A tryptophan ends the chain of the Lactobacillus toxin MazF, offering a large aromatic side chain for a binder to pack against. Here the binder is a nanobody, numbered sequentially like the target rather than by an antibody scheme.

Target: MNLGDIFITYLEYEDVPNGKSRPVLYIEQDDEFYYVFKITSKYQNKSKRIRAKYVKITDWQKSGLNKESWIDCNKRYQLRIDKTRLKGIGNLTVTDLNNLKKFMW

Starting nanobody: EVQLVESGGGQVETGGSLRLSCQASGSNFFIIEMAWFRQRPGKEREFVATIIALSGSTTYGSSVKGRFTISRDNAKSTVYLQMNSLKPEDTAVYYCYAGTFSRSSWGQGTQVTVSS

Predicted structure:
Amino acid sequence: MNLGDIFITYLEYEDVPNGKSRPVLYIEQDDEFYYVFKITSKYQNKSKRIRAKYVKITDWQKSGLNKESWIDCNKRYQLRIDKTRLKGIGNLTVTDLNNLKKFMW
Amino acid sequence: EVQLVESGGGQVETGGSLRLSCQASGSNFFIIEMAWFRQRPGKEREFVATIIALSGSTTYGSSVKGRFTISRDNAKSTVYLQMNSLKPEDTAVYYCYAGTFSRSSWGQGTQVTVSS
């Protein structure tokens, strides 16, 4: 697993007690957790404050996504390695990885 | 793995200024926090200043607040420490620190010496 790999996994919604399987961006891991950002296609429905921490994935087709998508940097998710299944679908292009690095550091 | 290289240390008279730089490099990392620590002669390493990448929030140690300023240039993966109104008590080895989501890294340090 490398920084910028894209997986499908189950994430709970923040404000209700259920969730869905969705794309996530792999960042790193330790012995206990995967650390990921959520990838979302729901940009227009978000407040300006929330969208301020979205990073557009310009090459989403090449990255294995099926629609225009953004990296949601508002929350870092910690996923237990022993309870999480990650299904690989692609990775960020160099262009999109560099755009994320300019935003984050 | 993150590699950190400090520069800008040296000798300066009391009341003078110095600017430290720390450049981060390497692959497969995202830095979420950069900081400066220092180790004065005979003392333990102590916190000087930090900057959070996403928020830009800064925090300073009480002994340097108002005199030192931490800043960043994300495009260059570099953090700076502007040190003004330097005192002999600021004489120390200054260390750059970077935190990722799960790991931390330290630079080798740069010596700052403030003479009377």
């Amino acid at each position: 697993m490398n920084l910028g790999d894209i997986f499908i996994t189950y994430l709970e919604y923040e404000d209700v007690p259920n969730g869905k399987s969705r794309p996530v961006l792999y960042i790193e891991q330790d012995d206990e957790f995967y650390y990921v950002f959520k990838i979302t296609s729901k940009y227009q429905n978000k407040s300006k404050r929330i969208r301020a921490k979205y990073v557009k994935i310009t090459d989403w087709q090449k990255s294995g996504l099926n629609k225009e998508s953004w990296i949601d940097c508002n929350k870092r998710y910690q996923l237990r390695i022993d309870k999480t299944r990650l299904k690989g679908i692609g990775n960020l292009t160099v262009t999109d990885l560099n755009n994320l690095k300019k935003f984050m550091w | 793995e993150v590699q950190l290289v400090e520069s800008g240390g040296g000798q300066v008279e009391t009341g003078g200024s110095l600017r430290l730089s720390c450049q981060a490099s390497g692959s497969n990392f995202f830095i979420i926090e950069m900081a400066w620590f220092r180790q004065r002669p005979g003392k333990e390493r102590e916190f000087v200043a930090t900057i959070i990448a996403l928020s830009g929030s800064t925090t300073y140690g009480s002994s340097v607040k108002g005199r030192f300023t931490i800043s960043r240039d994300n495009a260059k993966s570099t953090v700076y420490l502007q040190m003004n109104s330097l005192k002999p008590e600021d004489t120390a080895v200054y260390y750059c620190y970077a935190g990722t989501f799960s790991r931390s890294s330290w630079g080798q340090g740069t010596q700052v010496t403030v003479s009377s």

Nothing here has been made or assayed, so all structures and binding effects are predictions.

At the start, the nanobody's CDR1 and CDR2 loops gather around the target's Trp105 and the helix before it, while CDR3 lies against the strand bearing the target's Glu28. Each variant is built on the incumbent, the best design so far, and compared with it.

## Variant 1: position 30

As for Phe30Ile, the binder is predicted to end up binding better. The CDR1 phenylalanine rests on the target's Leu3, Ile27, Leu97, Leu100, Lys101 and Met104. Isoleucine keeps all but Leu97, which suggests that a compact aliphatic group fits this largely hydrophobic patch more comfortably. It becomes the incumbent.

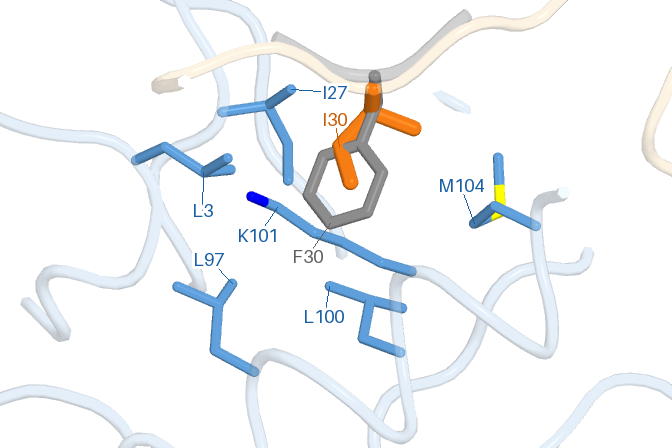
Phe30Ile near the target's Leu3, Ile27, Leu100 and Met104, with the old side chain gray, the new one orange and target residues blue. Here and below, any dashes link polar atoms that lie close in one sampled model; the description keeps to bonds found in a majority of the models.

## Variant 2: positions 100 and 101

With Thr100Ala/Phe101Tyr, the modelled complex seems far more loosely bound, with no reliable pose. In the incumbent's CDR3, Thr100 hydrogen-bonds to the target's Glu28, and Phe101 nestles against its Ile27, Glu28, Tyr35, Phe37 and Arg76. Either losing one hydroxyl or crowding in another could be responsible.

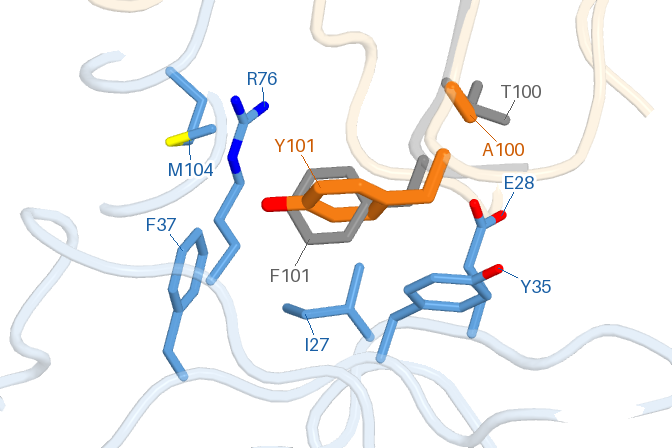
Thr100Ala/Phe101Tyr with the target's Glu28, Tyr35, Phe37 and Arg76.

## Variant 3: positions 34 and 100

It would seem that Met34Phe/Thr100Val leaves predicted affinity much lower. No dependable placement emerges. Valine mimics threonine's shape but cannot hydrogen-bond to the target's Glu28, while phenylalanine puts a rigid ring where CDR1's flexible Met34 meets the target's Trp105. Suspicion falls on Thr100 again, though neither variant isolates it.

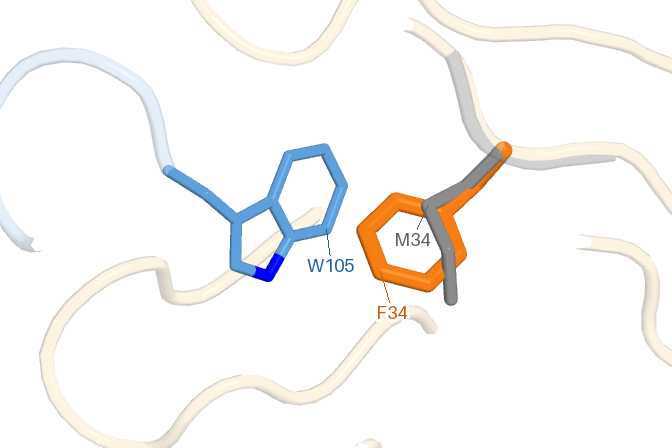
Met34Phe by the target's Trp105, with the variant laid onto the earlier design's pose.

## Variant 4: positions 28 and 101

The Asn28Pro/Phe101Leu variant is predicted to bind far less avidly than the incumbent, and its position is uncertain. CDR1's Asn28 only grazes the target, but proline could constrain the loop. Leucine gives up the ring that meets the target's Tyr35 and Phe37.

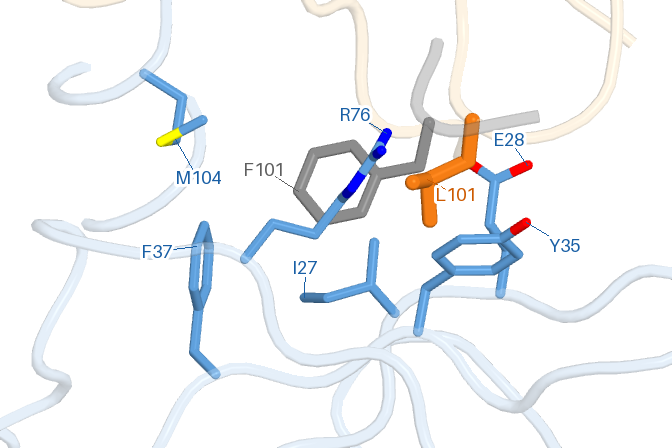
Phe101Leu near the target's Ile27, Tyr35 and Phe37, overlaid on the earlier design's pose.

## Variant 5: positions 53 and 103

With Ala53Ile/Arg103Leu, the binder's modelled hold loosens sharply, leaving no trustworthy pose. CDR2's Ala53 sits against the target's Trp105, where a β-branched replacement may fit awkwardly. CDR3's Arg103 only brushes the target's Glu28 in the incumbent, but leucine removes a complementary charge. The two effects cannot be separated.

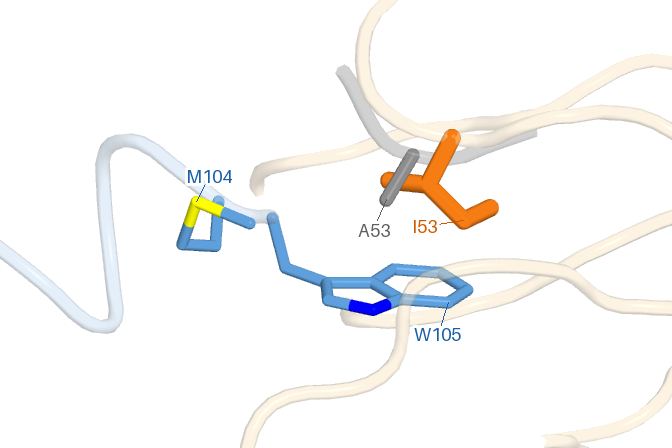
Ala53Ile beside the target's Met104 and Trp105.

## Variant 6: position 53

The Ala53Ser variant's predicted affinity is maintained. Serine trades packing on the target's Trp105 for hydrogen bonds to that residue and the Met104 backbone. These perhaps only repay the cost of taking a hydroxyl out of water. Alanine stays.

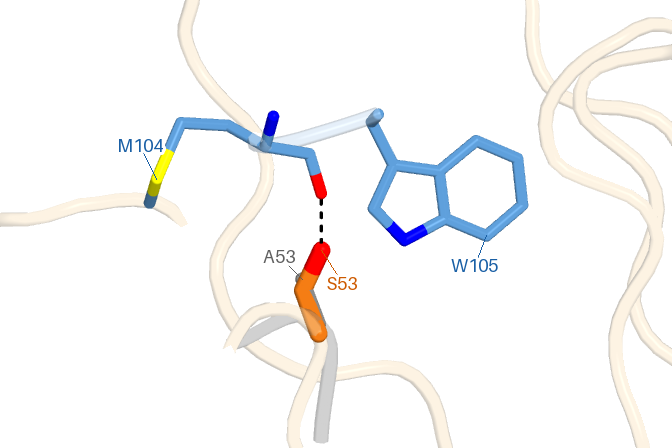
Ala53Ser with the target's Met104 and Trp105.

## Variant 7: position 102

As for Ser102Asp, the binder is expected to bind far worse, and it cannot be placed with confidence. CDR3's Ser102 hydrogen-bonds to the target's Glu28 through backbone and side chain, and touches its Asp30 and Tyr35. A larger, negative group near two carboxylates is plausibly repelled.

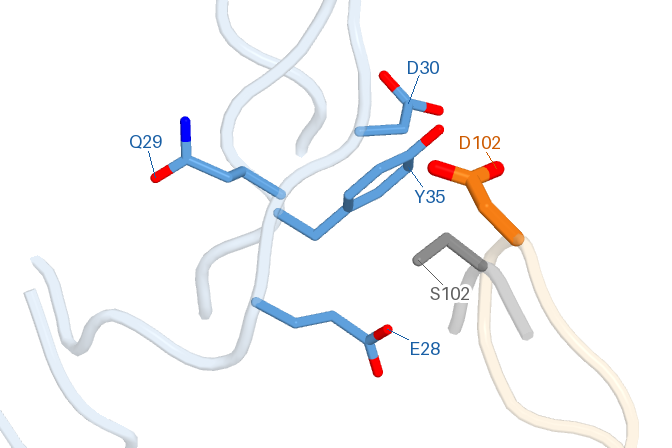
Ser102Asp near the target's Glu28, Asp30 and Tyr35, superposed on the earlier design's pose.

## Variant 8: position 32

With Ile32Asn, the modelled complex seems about as tightly bound. CDR1's Ile32 skims the target's Arg76 and Met104. Asparagine skims only Arg76, while the binder's Phe101 picks up Met104. A hydrophobic side chain appears dispensable here, but the incumbent stands.

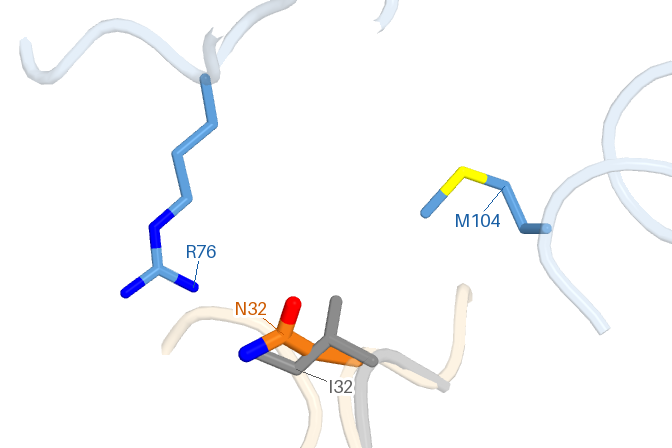
Ile32Asn near the target's Arg76 and Met104.

## Variant 9: position 55

Ser55Thr would seem to leave predicted affinity about where it was. Both residues sit in CDR2, at the fringe of the target's Lys53. The binder's Leu54 gains packing on that lysine and its Asn74 bonds to the target's Trp105 backbone, without evident benefit. Serine stays.

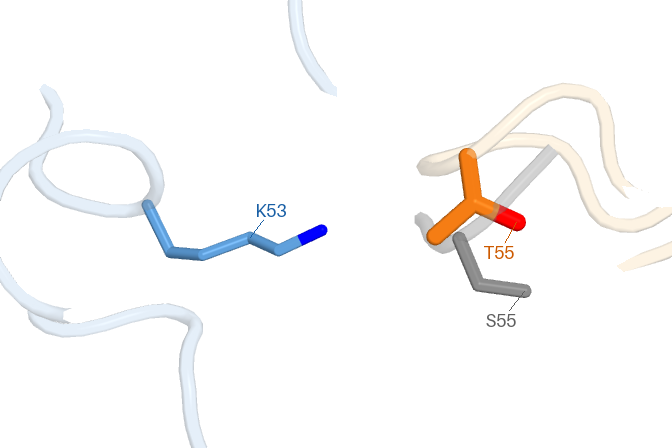
Ser55Thr near the target's Lys53.

## Variant 10: position 34

The Met34Leu variant is predicted to bind about as well as the incumbent. Leucine, similar in size and hydrophobicity, packs on the target's Trp105 as methionine does. The binder's Leu54 and Asn74 make the same gains as in the previous variant, and the swap is likewise set aside.

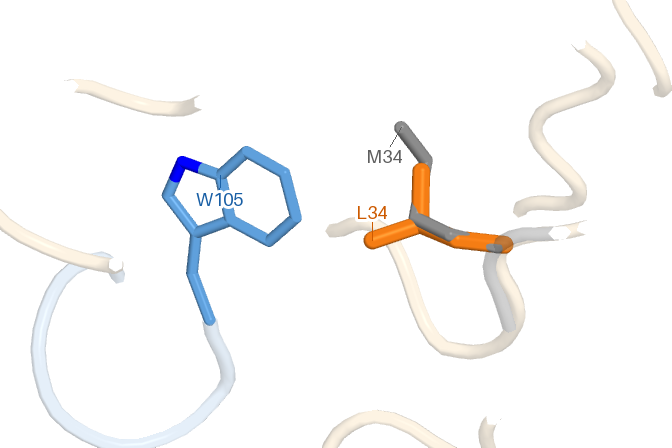
Met34Leu against the target's Trp105.

## Variant 11: position 28

With Asn28Ile, the binder's predicted hold is essentially unchanged. Asparagine grazes the target's Asn2, Leu3 and Lys101, and isoleucine just the last two, probably too lightly for hydrophobicity to pay. New hydrogen bonds from the binder's Ser27 and Asn74 do not tip the balance, and asparagine stays.

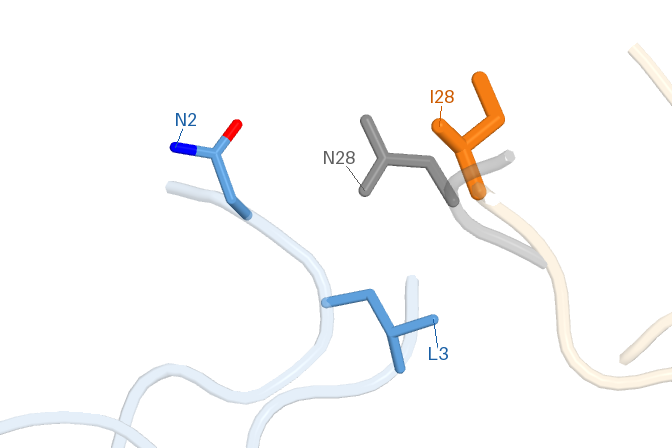
Asn28Ile near the target's Asn2 and Leu3.

## Variant 12: position 101

The Phe101Arg variant's predicted affinity drops steeply, and no credible pose remains. Arginine brings positive charge to a partly hydrophobic site that already includes the target's Arg76. It may also unsettle this position's backbone hydrogen bonds to the target's Glu28 and Arg76. This lone swap points to phenylalanine as an anchor.

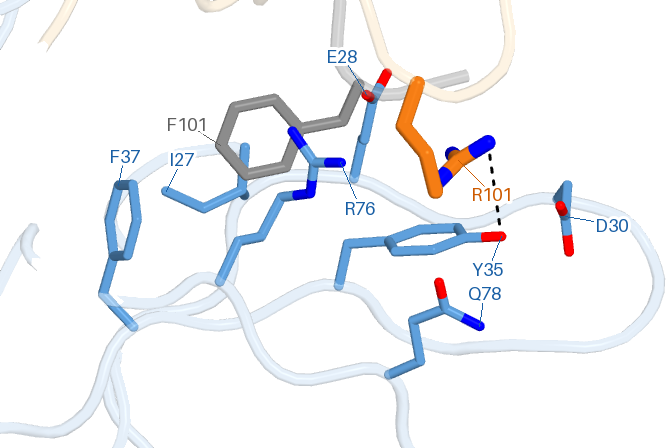
Phe101Arg among the target's Ile27, Glu28, Tyr35, Phe37 and Arg76.

## Variant 13: position 102

As for Ser102Ala, the binder is computed to bind better. Alanine loses the side-chain hydrogen bond to the target's Glu28 and the contact with Asp30, but keeps the backbone bond and packs on Glu28 and Tyr35. The binder's Arg103 gains a bond to the target's Gln29 backbone, while its Leu54 leaves the target's Cys73. A small nonpolar group apparently fits better, and the swap is kept.

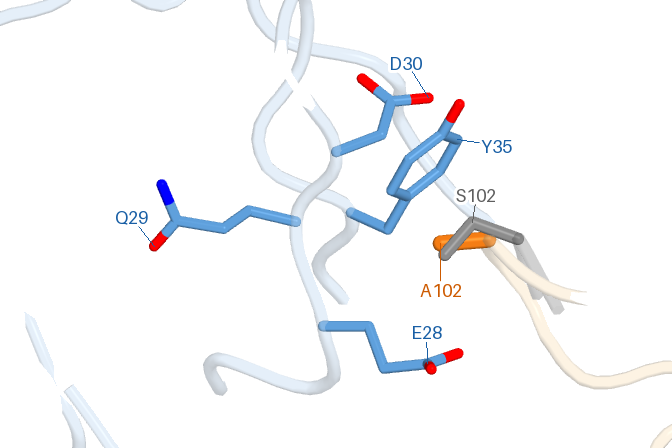
Ser102Ala with the target's Glu28, Gln29, Asp30 and Tyr35.

## Variant 14: positions 32 and 55

With Ile32Thr/Ser55Gly, the modelled complex seems more tightly bound. Threonine stays lightly in touch with the target's Arg76 but leaves Met104, and position 55 makes no lasting contact before or after. The binder's framework Val79 newly meets the target's Trp105. These contacts explain little and credit neither swap alone, so both carry forward.

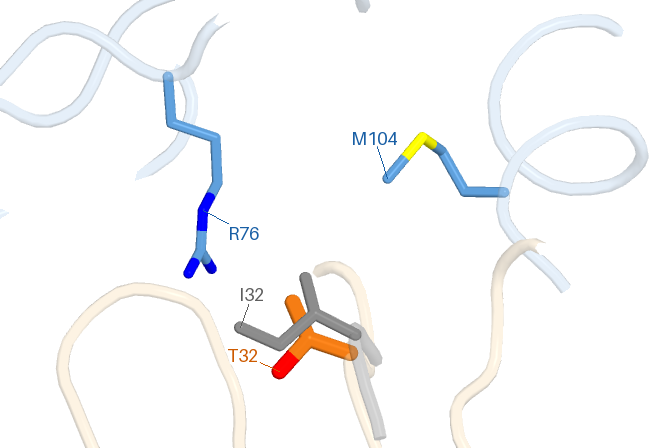
Ile32Thr near the target's Arg76 and Met104.

## Variant 15: position 32

It would seem that Thr32Asp leaves predicted affinity lower. Aspartate turns a glancing contact with the target's Arg76 into a salt bridge, and the binder's Leu54 and Asn74 gain contacts. However, Leu54 loses its backbone hydrogen bond to the target's Met104. That loss, or the cost of desolvating a charge, may outweigh the gains.

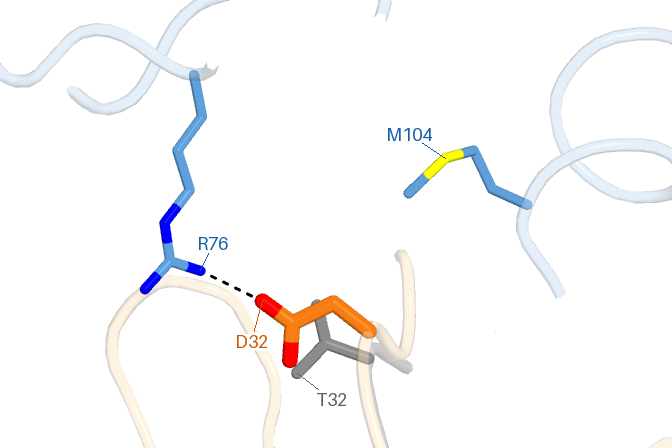
Thr32Asp with the target's Arg76 and Met104.

## Variant 16: positions 29 and 54

The Phe29Trp/Leu54Ser variant is predicted to bind less avidly than the incumbent. Either CDR1 ring merely brushes the target's Leu3 and Lys101. In CDR2, serine forfeits leucine's packing on the target's Lys53, Phe103 and Met104, along with the backbone bond to Met104, and the binder's Arg72 leaves the target's Trp105. Leu54Ser is the likelier cause, though it is not tried alone.

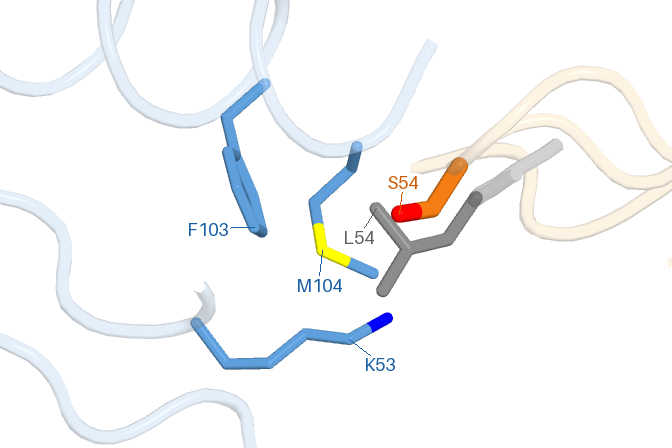
Leu54Ser near the target's Lys53, Phe103 and Met104.

## Variant 17: position 53

With Ala53Leu, the binder's modelled hold tightens. Leucine still packs on the target's Trp105, which now meets the binder's Ser77 and parts from its Ile31, Met34 and Arg72. The longer side chain, branching farther from the backbone than isoleucine, may give the ring a better seat. This becomes the incumbent.

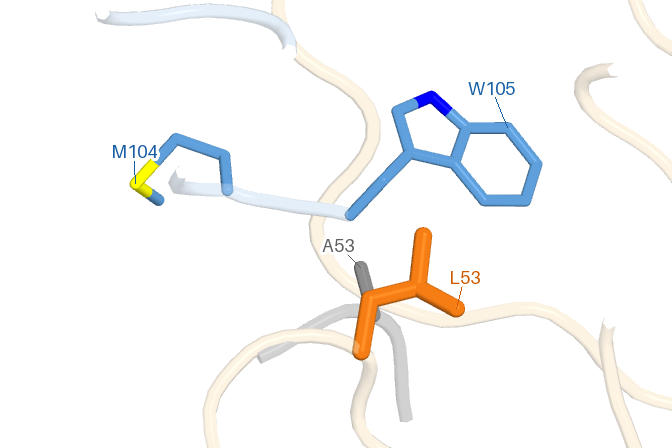
Ala53Leu beside the target's Met104 and Trp105.

## Variant 18: position 102

The Ala102His variant's predicted affinity decreases greatly. Histidine keeps alanine's contacts, adds a hydrogen bond to the target's Glu28 and reaches Asp30, and the binder's Phe101 gains packing on Glu28. The added contacts do not explain the decline, but together with aspartate and serine, histidine suggests that larger or more polar groups fit poorly here.

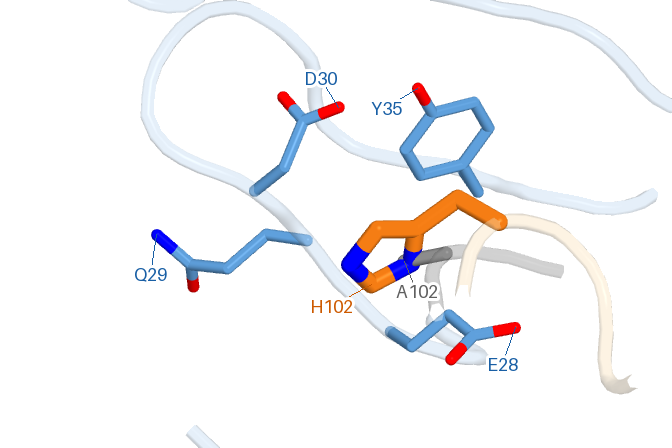
Ala102His with the target's Glu28, Gln29, Asp30 and Tyr35.

## What the target asks of a binder

The best design is variant 17, carrying Phe30Ile/Ile32Thr/Ala53Leu/Ser55Gly/Ser102Ala. It has a confidently modelled interface and is predicted to bind far better than the starting nanobody.

Final nanobody: EVQLVESGGGQVETGGSLRLSCQASGSNFIITEMAWFRQRPGKEREFVATIILLGGSTTYGSSVKGRFTISRDNAKSTVYLQMNSLKPEDTAVYYCYAGTFARSSWGQGTQVTVSS

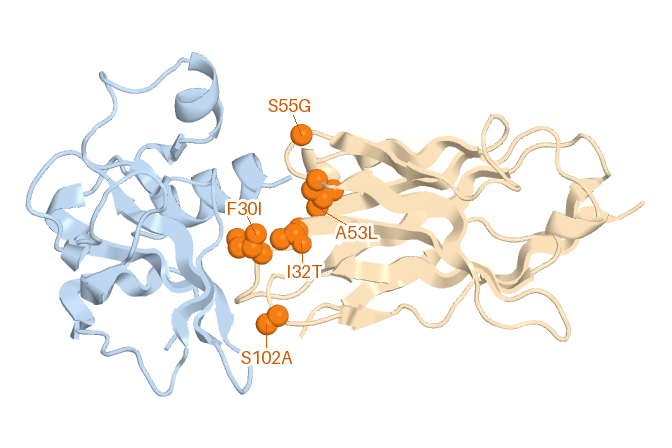
The final complex, with the target pale blue, the binder pale orange and side chains that differ from the start as orange spheres.

Around the target's last helix and Trp105, the predictions favor aliphatic side chains: isoleucine at binder position 30 and leucine at 53, with Leu54 retained for its packing and its backbone bond to the target's Met104. Framework residues complete the tryptophan's surroundings, with Ala24 and Ser77 packing on it and Arg72 and Asn74 bonding to its backbone.

In CDR3, they favor phenylalanine at 101 against the target's Ile27, Tyr35, Phe37 and Arg76, and alanine at 102, both making backbone bonds to the target's Glu28. The binder's Thr100 hydrogen-bonds to that glutamate and Arg103 forms a salt bridge with it. Both look worth keeping, although neither is swapped alone.

Binder positions 28, 32, 34 and 55 tolerate some neutral substitutions. The predictions disfavor arginine at 101, aspartate or histidine at 102, and aspartate at 32, even where the swap adds a hydrogen bond or salt bridge.